Researcher: The target is a 4'-phosphopantetheinyl transferase superfamily protein from Undibacterium: MCIDNQRGMVPTLFVNGRQIHVSISHASGVSCAALSLDTKIGVDLVDLNEISAEDDLLQTAKLFLSPSIATSLAHSNRHEFRFNFGVEWAKREASLKCLGLPIIEWTQNDPCLPNDMIVEFMSIGSRYVLAQARLHV

The starting nanobody, numbered sequentially, is: QVQLQESGGGLVQAGGSLRLSCAASGTDYTFDTMGWYRQAPGKERELVAGIKILGRTNYADSVKSRFTISRDNAKNTVYLQMNSLKPEDTAVYYCAAELESLGGPVYWGQGTQVTVSS

The two are predicted to dock like this:
């Protein structure tokens, strides 16, 4: 078993010469990894306690998330905003990681758009959101 | 090519203030973490303050309550407001930026001198 972690590239795992797709994410106090034999995979863990004041988050959403998502977040009630933002952020990062990309600003030519991705999320307690993205097989 | 350009360093009397800025250029990437390190003569480089893309901050104990880090994601720029400066804050201050999601390199600025006189 070996791991090849080159600069600017997703980590790769080889078992008996076969490539296994891997994605790793860290948040304060928690780490996760996802493995796939079939397709590229991205995973992202968001610590909701790391999310700052809502005004800055709307500007961040306009920069990094699709316009429809940013608009939906702008209409979230104050009670649910931090969670809703965390979910969309985790999904965005997981999708980009699935493509081997860092966080980048959203544009109409976004690299995630031409790919048929399955993107899912779950809560871990009240503090964390975990998202996973993989290509449709 | 990624470049980090610091500004705002200089000479200041104890009790004074300085504001450092660091702008990143030469990339379409937005860094997950940006921050400031410092190195005094004869000492190892140490973290001063860090800030994540979503706004979470962390500070060295020696600068807590006196220094404030902030960032502007649209300008890919990080700032350090340094108040109540002490002679022991004298060091070369380095901007740093990281792409944690990909395990990429840490990028460093060339450093800016901060000198606090008695």
């Amino acid at each position: 078993m070996c791991i090849d972690n080159q600069r600017g590239m997703v980590p790769t795992l080889f078992v008996n010469g076969r490539q296994i797709h891997v994605s790793i994410s860290h948040a304060s106090g928690v780490s996760c990894a996802a493995l796939s034999l079939d397709t590229k995979i991205g995973v992202d863990l968001v610590d909701l306690n790391e999310i700052s004041a809502e005004d800055d988050l709307l500007q961040t959403a306009k920069l990094f998330l699709s316009p429809s998502i940013a608009t939906s977040l702008a209409h979230s009630n104050r009670h649910e905003f931090r969670f809703n933002f965390g979910v969309e952020w985790a999904k965005r990062e997981a999708s980009l990681k699935c493509l081997g990309l860092p966080i980048i600003e959203w544009t109409q030519n976004d690299p995630c758009l031409p790919n048929d991705m399955i993107v899912e999320f779950m809560s871990i307690g009240s503090r964390y959101v975990l998202a996973q993205a993989r290509l449709h097989v | 090519q990624v470049q980090l350009q610091e500004s705002g360093g200089g000479l200041v009397q104890a009790g004074g203030s300085l504001r450092l800025s660091c702008a990143a250029s030469g990339t379409d990437y937005t860094f997950d973490t940006m921050g400031w390190y410092r190195q005094a003569p004869g000492k190892e480089r140490e973290l001063v303050a860090g800030i994540k893309i979503l706004g979470r901050t962390n500070y060295a104990d020696s600068v807590k309550s006196r220094f404030t880090i902030s960032r502007d994601n649209a300008k890919n720029t990080v700032y350090l407001q340094m108040n109540s400066l002490k002679p022991e804050d004298t060091a070369v201050y380095y901007c740093a930026a990281e792409l944690e999601s990909l395990g990429g390199p840490v990028y460093w600025g060339q450093g800016t001198q901060v000198t606090v006189s008695s």

How does it sit?

Modeller: Its CDR2 residues I53 and L54 rest on a hydrophobic target surface including F64, F85 and W89, while K52 forms a salt bridge with target E50. CDR1 and CDR3 meet the target loop around P102, and the framework touches target L63 and F64. All structures and effects here come from prediction, not measurement.

Researcher: What does the mutation L54I do? The leucine contacts target I51, F85 and W89 and hydrogen-bonds to S52.

Modeller: Predicted binding is essentially unchanged, so the starting design remains the template. Isoleucine loses the hydrogen bonds but keeps the packing, which may matter more here.

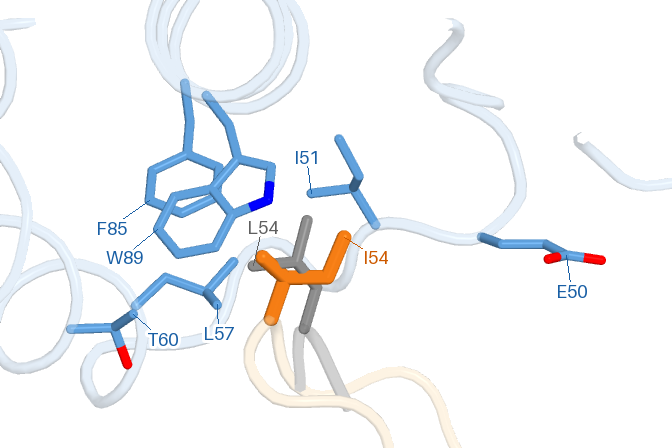
L54I near target I51, F85 and W89, with the old side chain gray, the new one orange and target residues blue. In every panel, a dashed line is a polar contact in that particular model; the text follows the consensus of the predictions, so the two can differ.

Researcher: And R56G/L102K/G104Q? These residues lie against target E50, lie against P102 and graze G8, respectively.

Modeller: The calculation has no real preference. G56 and Q104 make backbone hydrogen bonds with target E50 and R7, while K102 finds no lasting partner. Gains and losses may cancel.

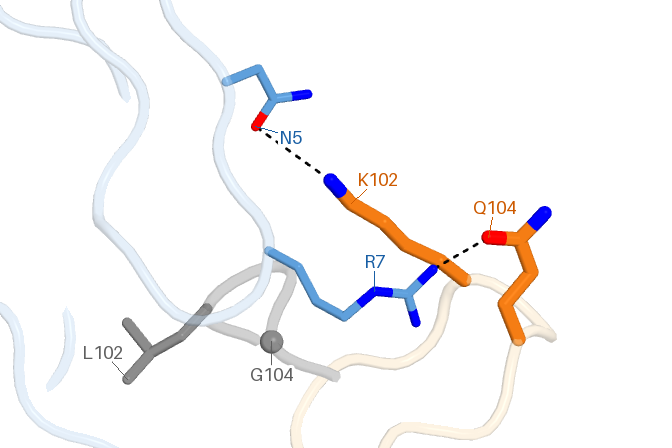
L102K and G104Q near target N5 and R7.

Researcher: What about Y29L/K52R/I53T? Y29 touches target P102 and I104, K52 pairs with E50, and I53 contacts F64, W89 and I103.

Modeller: That design is strongly disfavored by the calculation, with no reliable placement. Small, polar threonine plausibly suits the aromatic patch poorly, but any of the mutations could be responsible.

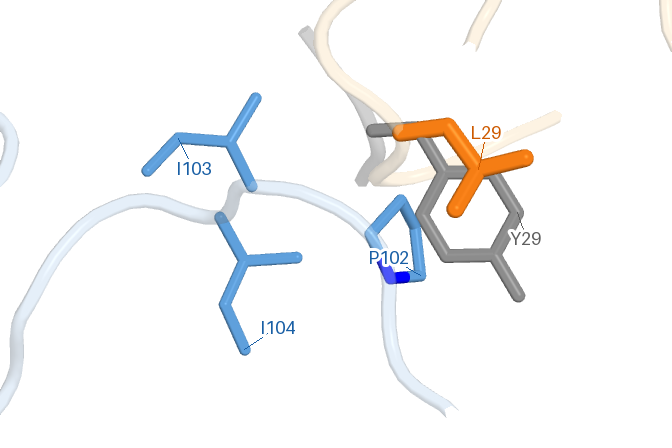
Y29L beside target P102, I103 and I104.

Researcher: R56L replaces the arginine resting on target E50. What follows?

Modeller: Predicted binding stays about level. Leucine rests there too, suggesting that the positive charge is dispensable.

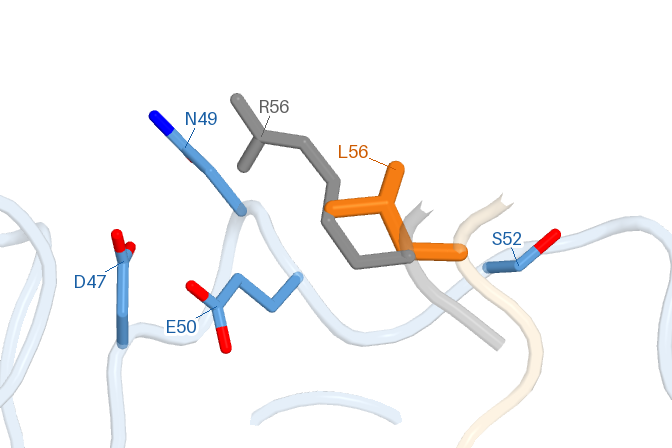
R56L near target N49, E50 and S52.

Researcher: And S101T? The serine only brushes target E93, K97, P102 and I103.

Modeller: It is predicted to be neutral. Threonine makes no persistent contact, and there was probably little to lose.

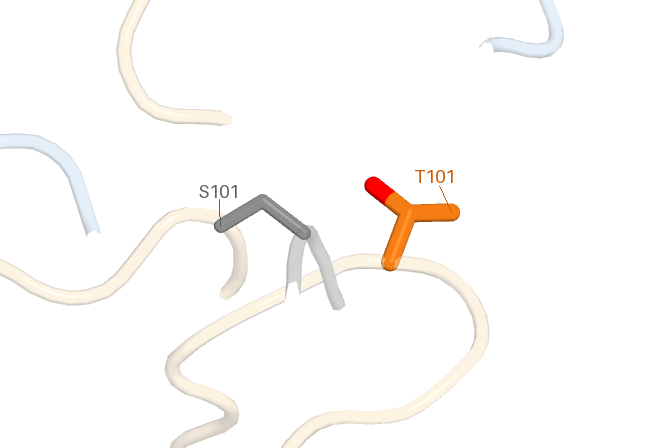
S101T, with no target residue close enough to draw.

Researcher: How about T30S, where the threonine leans on target F64?

Modeller: This is predicted to stabilize the complex and becomes the template. Serine keeps F64 and adds a backbone hydrogen bond with target I103. Binder N73 gains a hydrogen bond to target T60, though Y29 lets go of I104. Removing the methyl group may let the backbones approach.

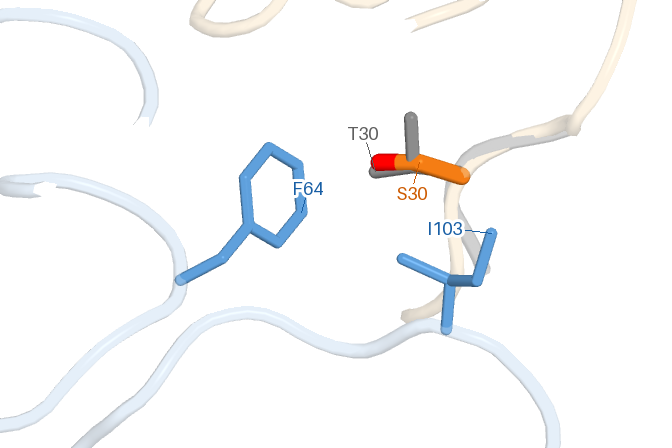
T30S beside target F64 and I103.

Researcher: What of D32Y/G55D/R56I? D32 sits near the like-charged target E93, G55 skims target S52 and D55, and R56 touches E50 and hydrogen-bonds to the N49 backbone.

Modeller: Predicted binding is sharply reduced, and the model cannot place the binder confidently. An added aspartate beside acidic target residues could be repelled, though the mutations cannot be separated.

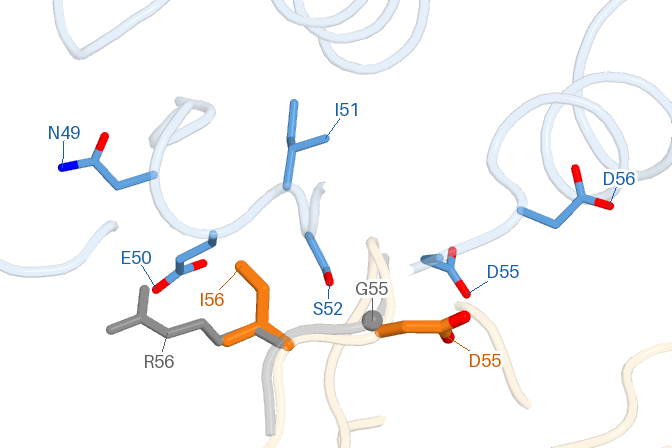
R56I and G55D near target E50, S52, D55 and D56.

Researcher: And R56G/L102Y? R56 contacts target N49 and E50, and L102 contacts P102.

Modeller: The calculation favors the pair, and both join T30S in the template. G56 bonds backbone to backbone with target E50, and Y102 settles against H26. Binder S101 also hydrogen-bonds to the H26 backbone, while S30 and L54 add packing on target I103 and I51. The aromatic ring may offer a broader surface, but neither mutation appears alone.

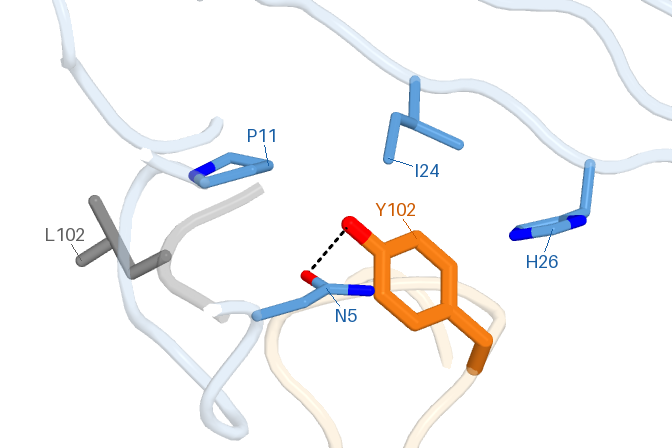
L102Y near target P11, I24 and H26.

Researcher: What does S101A/P105V do? S101 hydrogen-bonds to the backbone of target H26, and P105 uses its own backbone to bond with R7.

Modeller: Predicted binding barely moves. A101 rests on target P102 and V105 on R7 and G8. Binder E100 gains a hydrogen bond to target S25 but nears acidic D44, and Y102 leaves H26. It looks like an even trade.

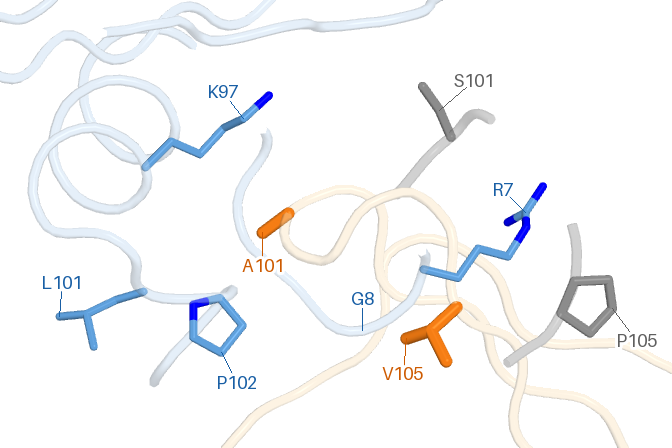
S101A and P105V near target R7, G8 and P102.

Researcher: And L99V/S101A/P105V? L99 grazes target G8, while S101 and P105 have those same bonds to H26 and R7.

Modeller: Predicted binding is improved, and all three enter the template. The pose shifts: A101 meets target P102, V99 just reaches it, and V105 has no regular partner. Binder E100 engages target S25 and the H26 backbone, near D44, while Y102 leaves H26. Only L99V separates this from the previous design, so it makes the difference in this background, perhaps by letting CDR3 reseat.

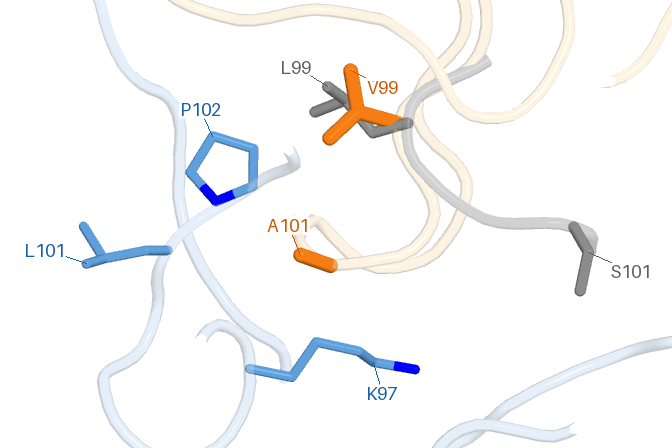
S101A and L99V near target K97, L101 and P102.

Researcher: What about S30Y/I53R/Y102N? S30 touches target F64 and bonds with I103, I53 contacts F64, W89 and I103, and Y102 now covers G8, M9 and P102.

Modeller: This is predicted to destabilize the complex greatly. The binder shifts, and R53 leaves the hydrophobic patch for salt bridges with target D44 and E93. Y30 packs into that patch without the backbone bond, and N102 scarcely reaches target V10. The new charge pairs apparently cannot repay the combined losses.

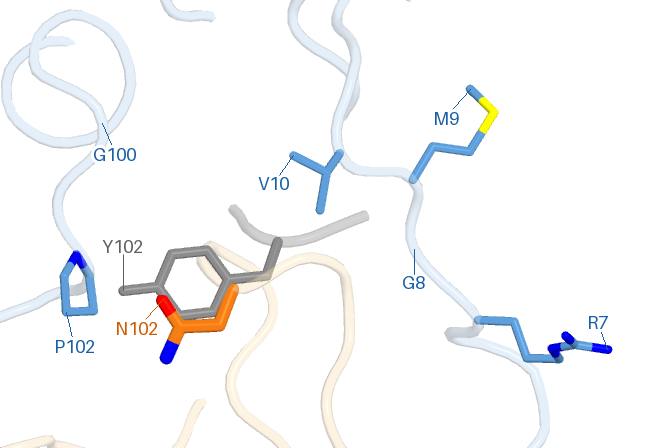
Y102N near target G8, M9, V10 and P102.

Researcher: And Y29T/G55K/Y102F? Y29 rests on target P102, G55 skims E50 and S52, and Y102 covers G8, M9 and P102.

Modeller: The calculation heavily disfavors it. T29 hydrogen-bonds to the target I103 backbone, K55 pairs with target D56, and F102 retains G8 and P102. However, binder S30 loses its packing on I103, and L54 loses a hydrogen bond to target S52. The new bonds may pull neighboring residues out of place.

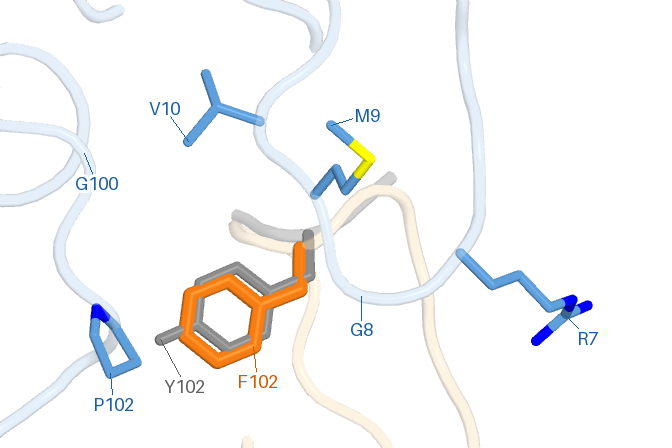
Y102F near target G8, M9 and P102.

Researcher: How does Y29N/Y102R fare? Both tyrosines touch target P102, and Y102 also touches G8 and M9.

Modeller: Predicted binding is reduced. N29 keeps P102, but R102 gives it up while making backbone bonds with target G8 and M9. Binder E100 loses its packing on target S25. Losing either ring could be the cost.

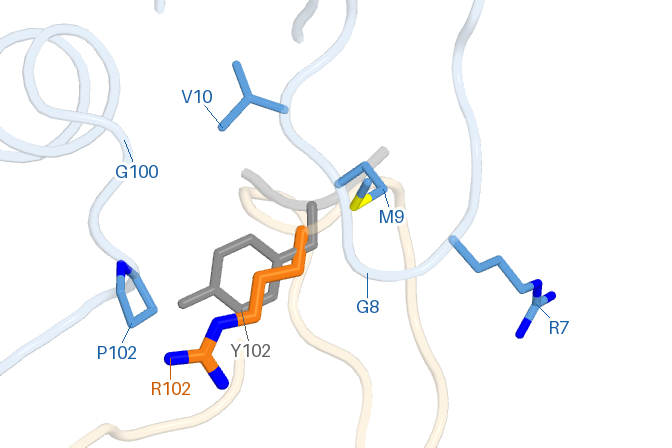
Y102R near target G8, M9 and P102.

Researcher: And G26W/Y102F? G26 has no consistent target contact, while Y102 covers G8, M9 and P102.

Modeller: Predicted binding is about the same. W26 makes no lasting contact, and F102 keeps target G8 and P102. The hydroxyl seems dispensable, which points to Y29T or G55K in the earlier design containing F102.

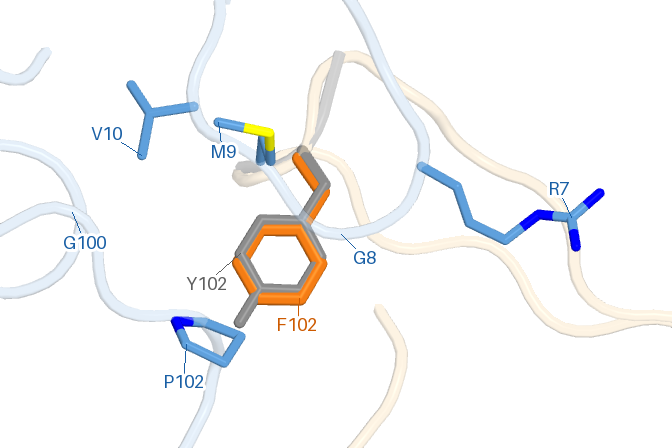
Y102F beside target G8, V10 and P102.

Researcher: What about G55E, at the glycine skimming target E50 and S52?

Modeller: It is disfavored by the calculation. Glutamate only brushes target S52, and despite new CDR3 contacts with target R7, the binder's G56 and N73 lose their hydrogen bonds to E50 and T60. Since designs carrying aspartate or lysine here also fall back, the loop may need glycine's small size or flexibility.

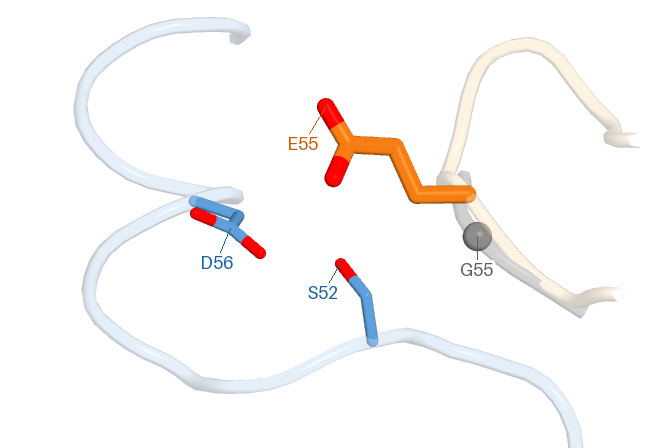
G55E near target S52 and D56.

Researcher: Which design comes out best overall?

Modeller: The one carrying T30S/R56G/L99V/S101A/L102Y/P105V, with a confidently modelled interface and predicted binding far better than at the start: QVQLQESGGGLVQAGGSLRLSCAASGTDYSFDTMGWYRQAPGKERELVAGIKILGGTNYADSVKSRFTISRDNAKNTVYLQMNSLKPEDTAVYYCAAEVEAYGGVVYWGQGTQVTVSS

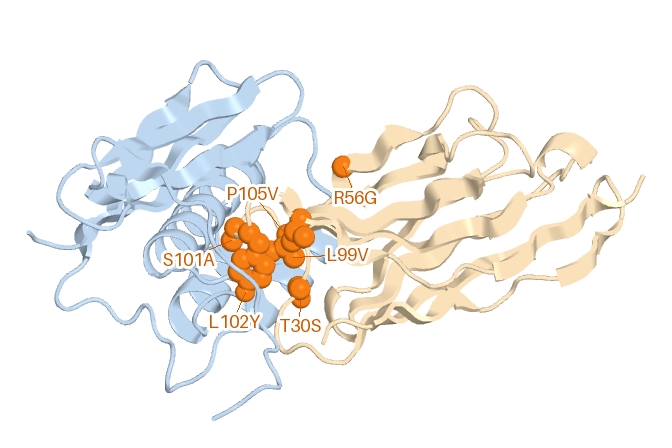
The whole final complex, with the target pale blue, the binder pale orange and side chains that differ from the start as orange spheres.

Researcher: So what does this target want from a binder?

Modeller: The predictions favor aliphatic residues at binder positions 53 and 54 against target F64, F85 and W89, with K52 paired to E50. They favor serine at 30 and glycine at 55, and accommodate glycine at 56, allowing backbone bonds with target I103 and E50. In CDR3, they favor V99 alongside A101 and V105, with an aromatic ring at 102 over target G8 and P102. E100 ends up bonded to target S25, H26 and K97.

They argue against charged side chains at 55 and, on the evidence of combined mutations only, against polar replacements at 53 or 102 and replacing Y29. New salt bridges do not rescue designs that disturb the existing packing and backbone bonds.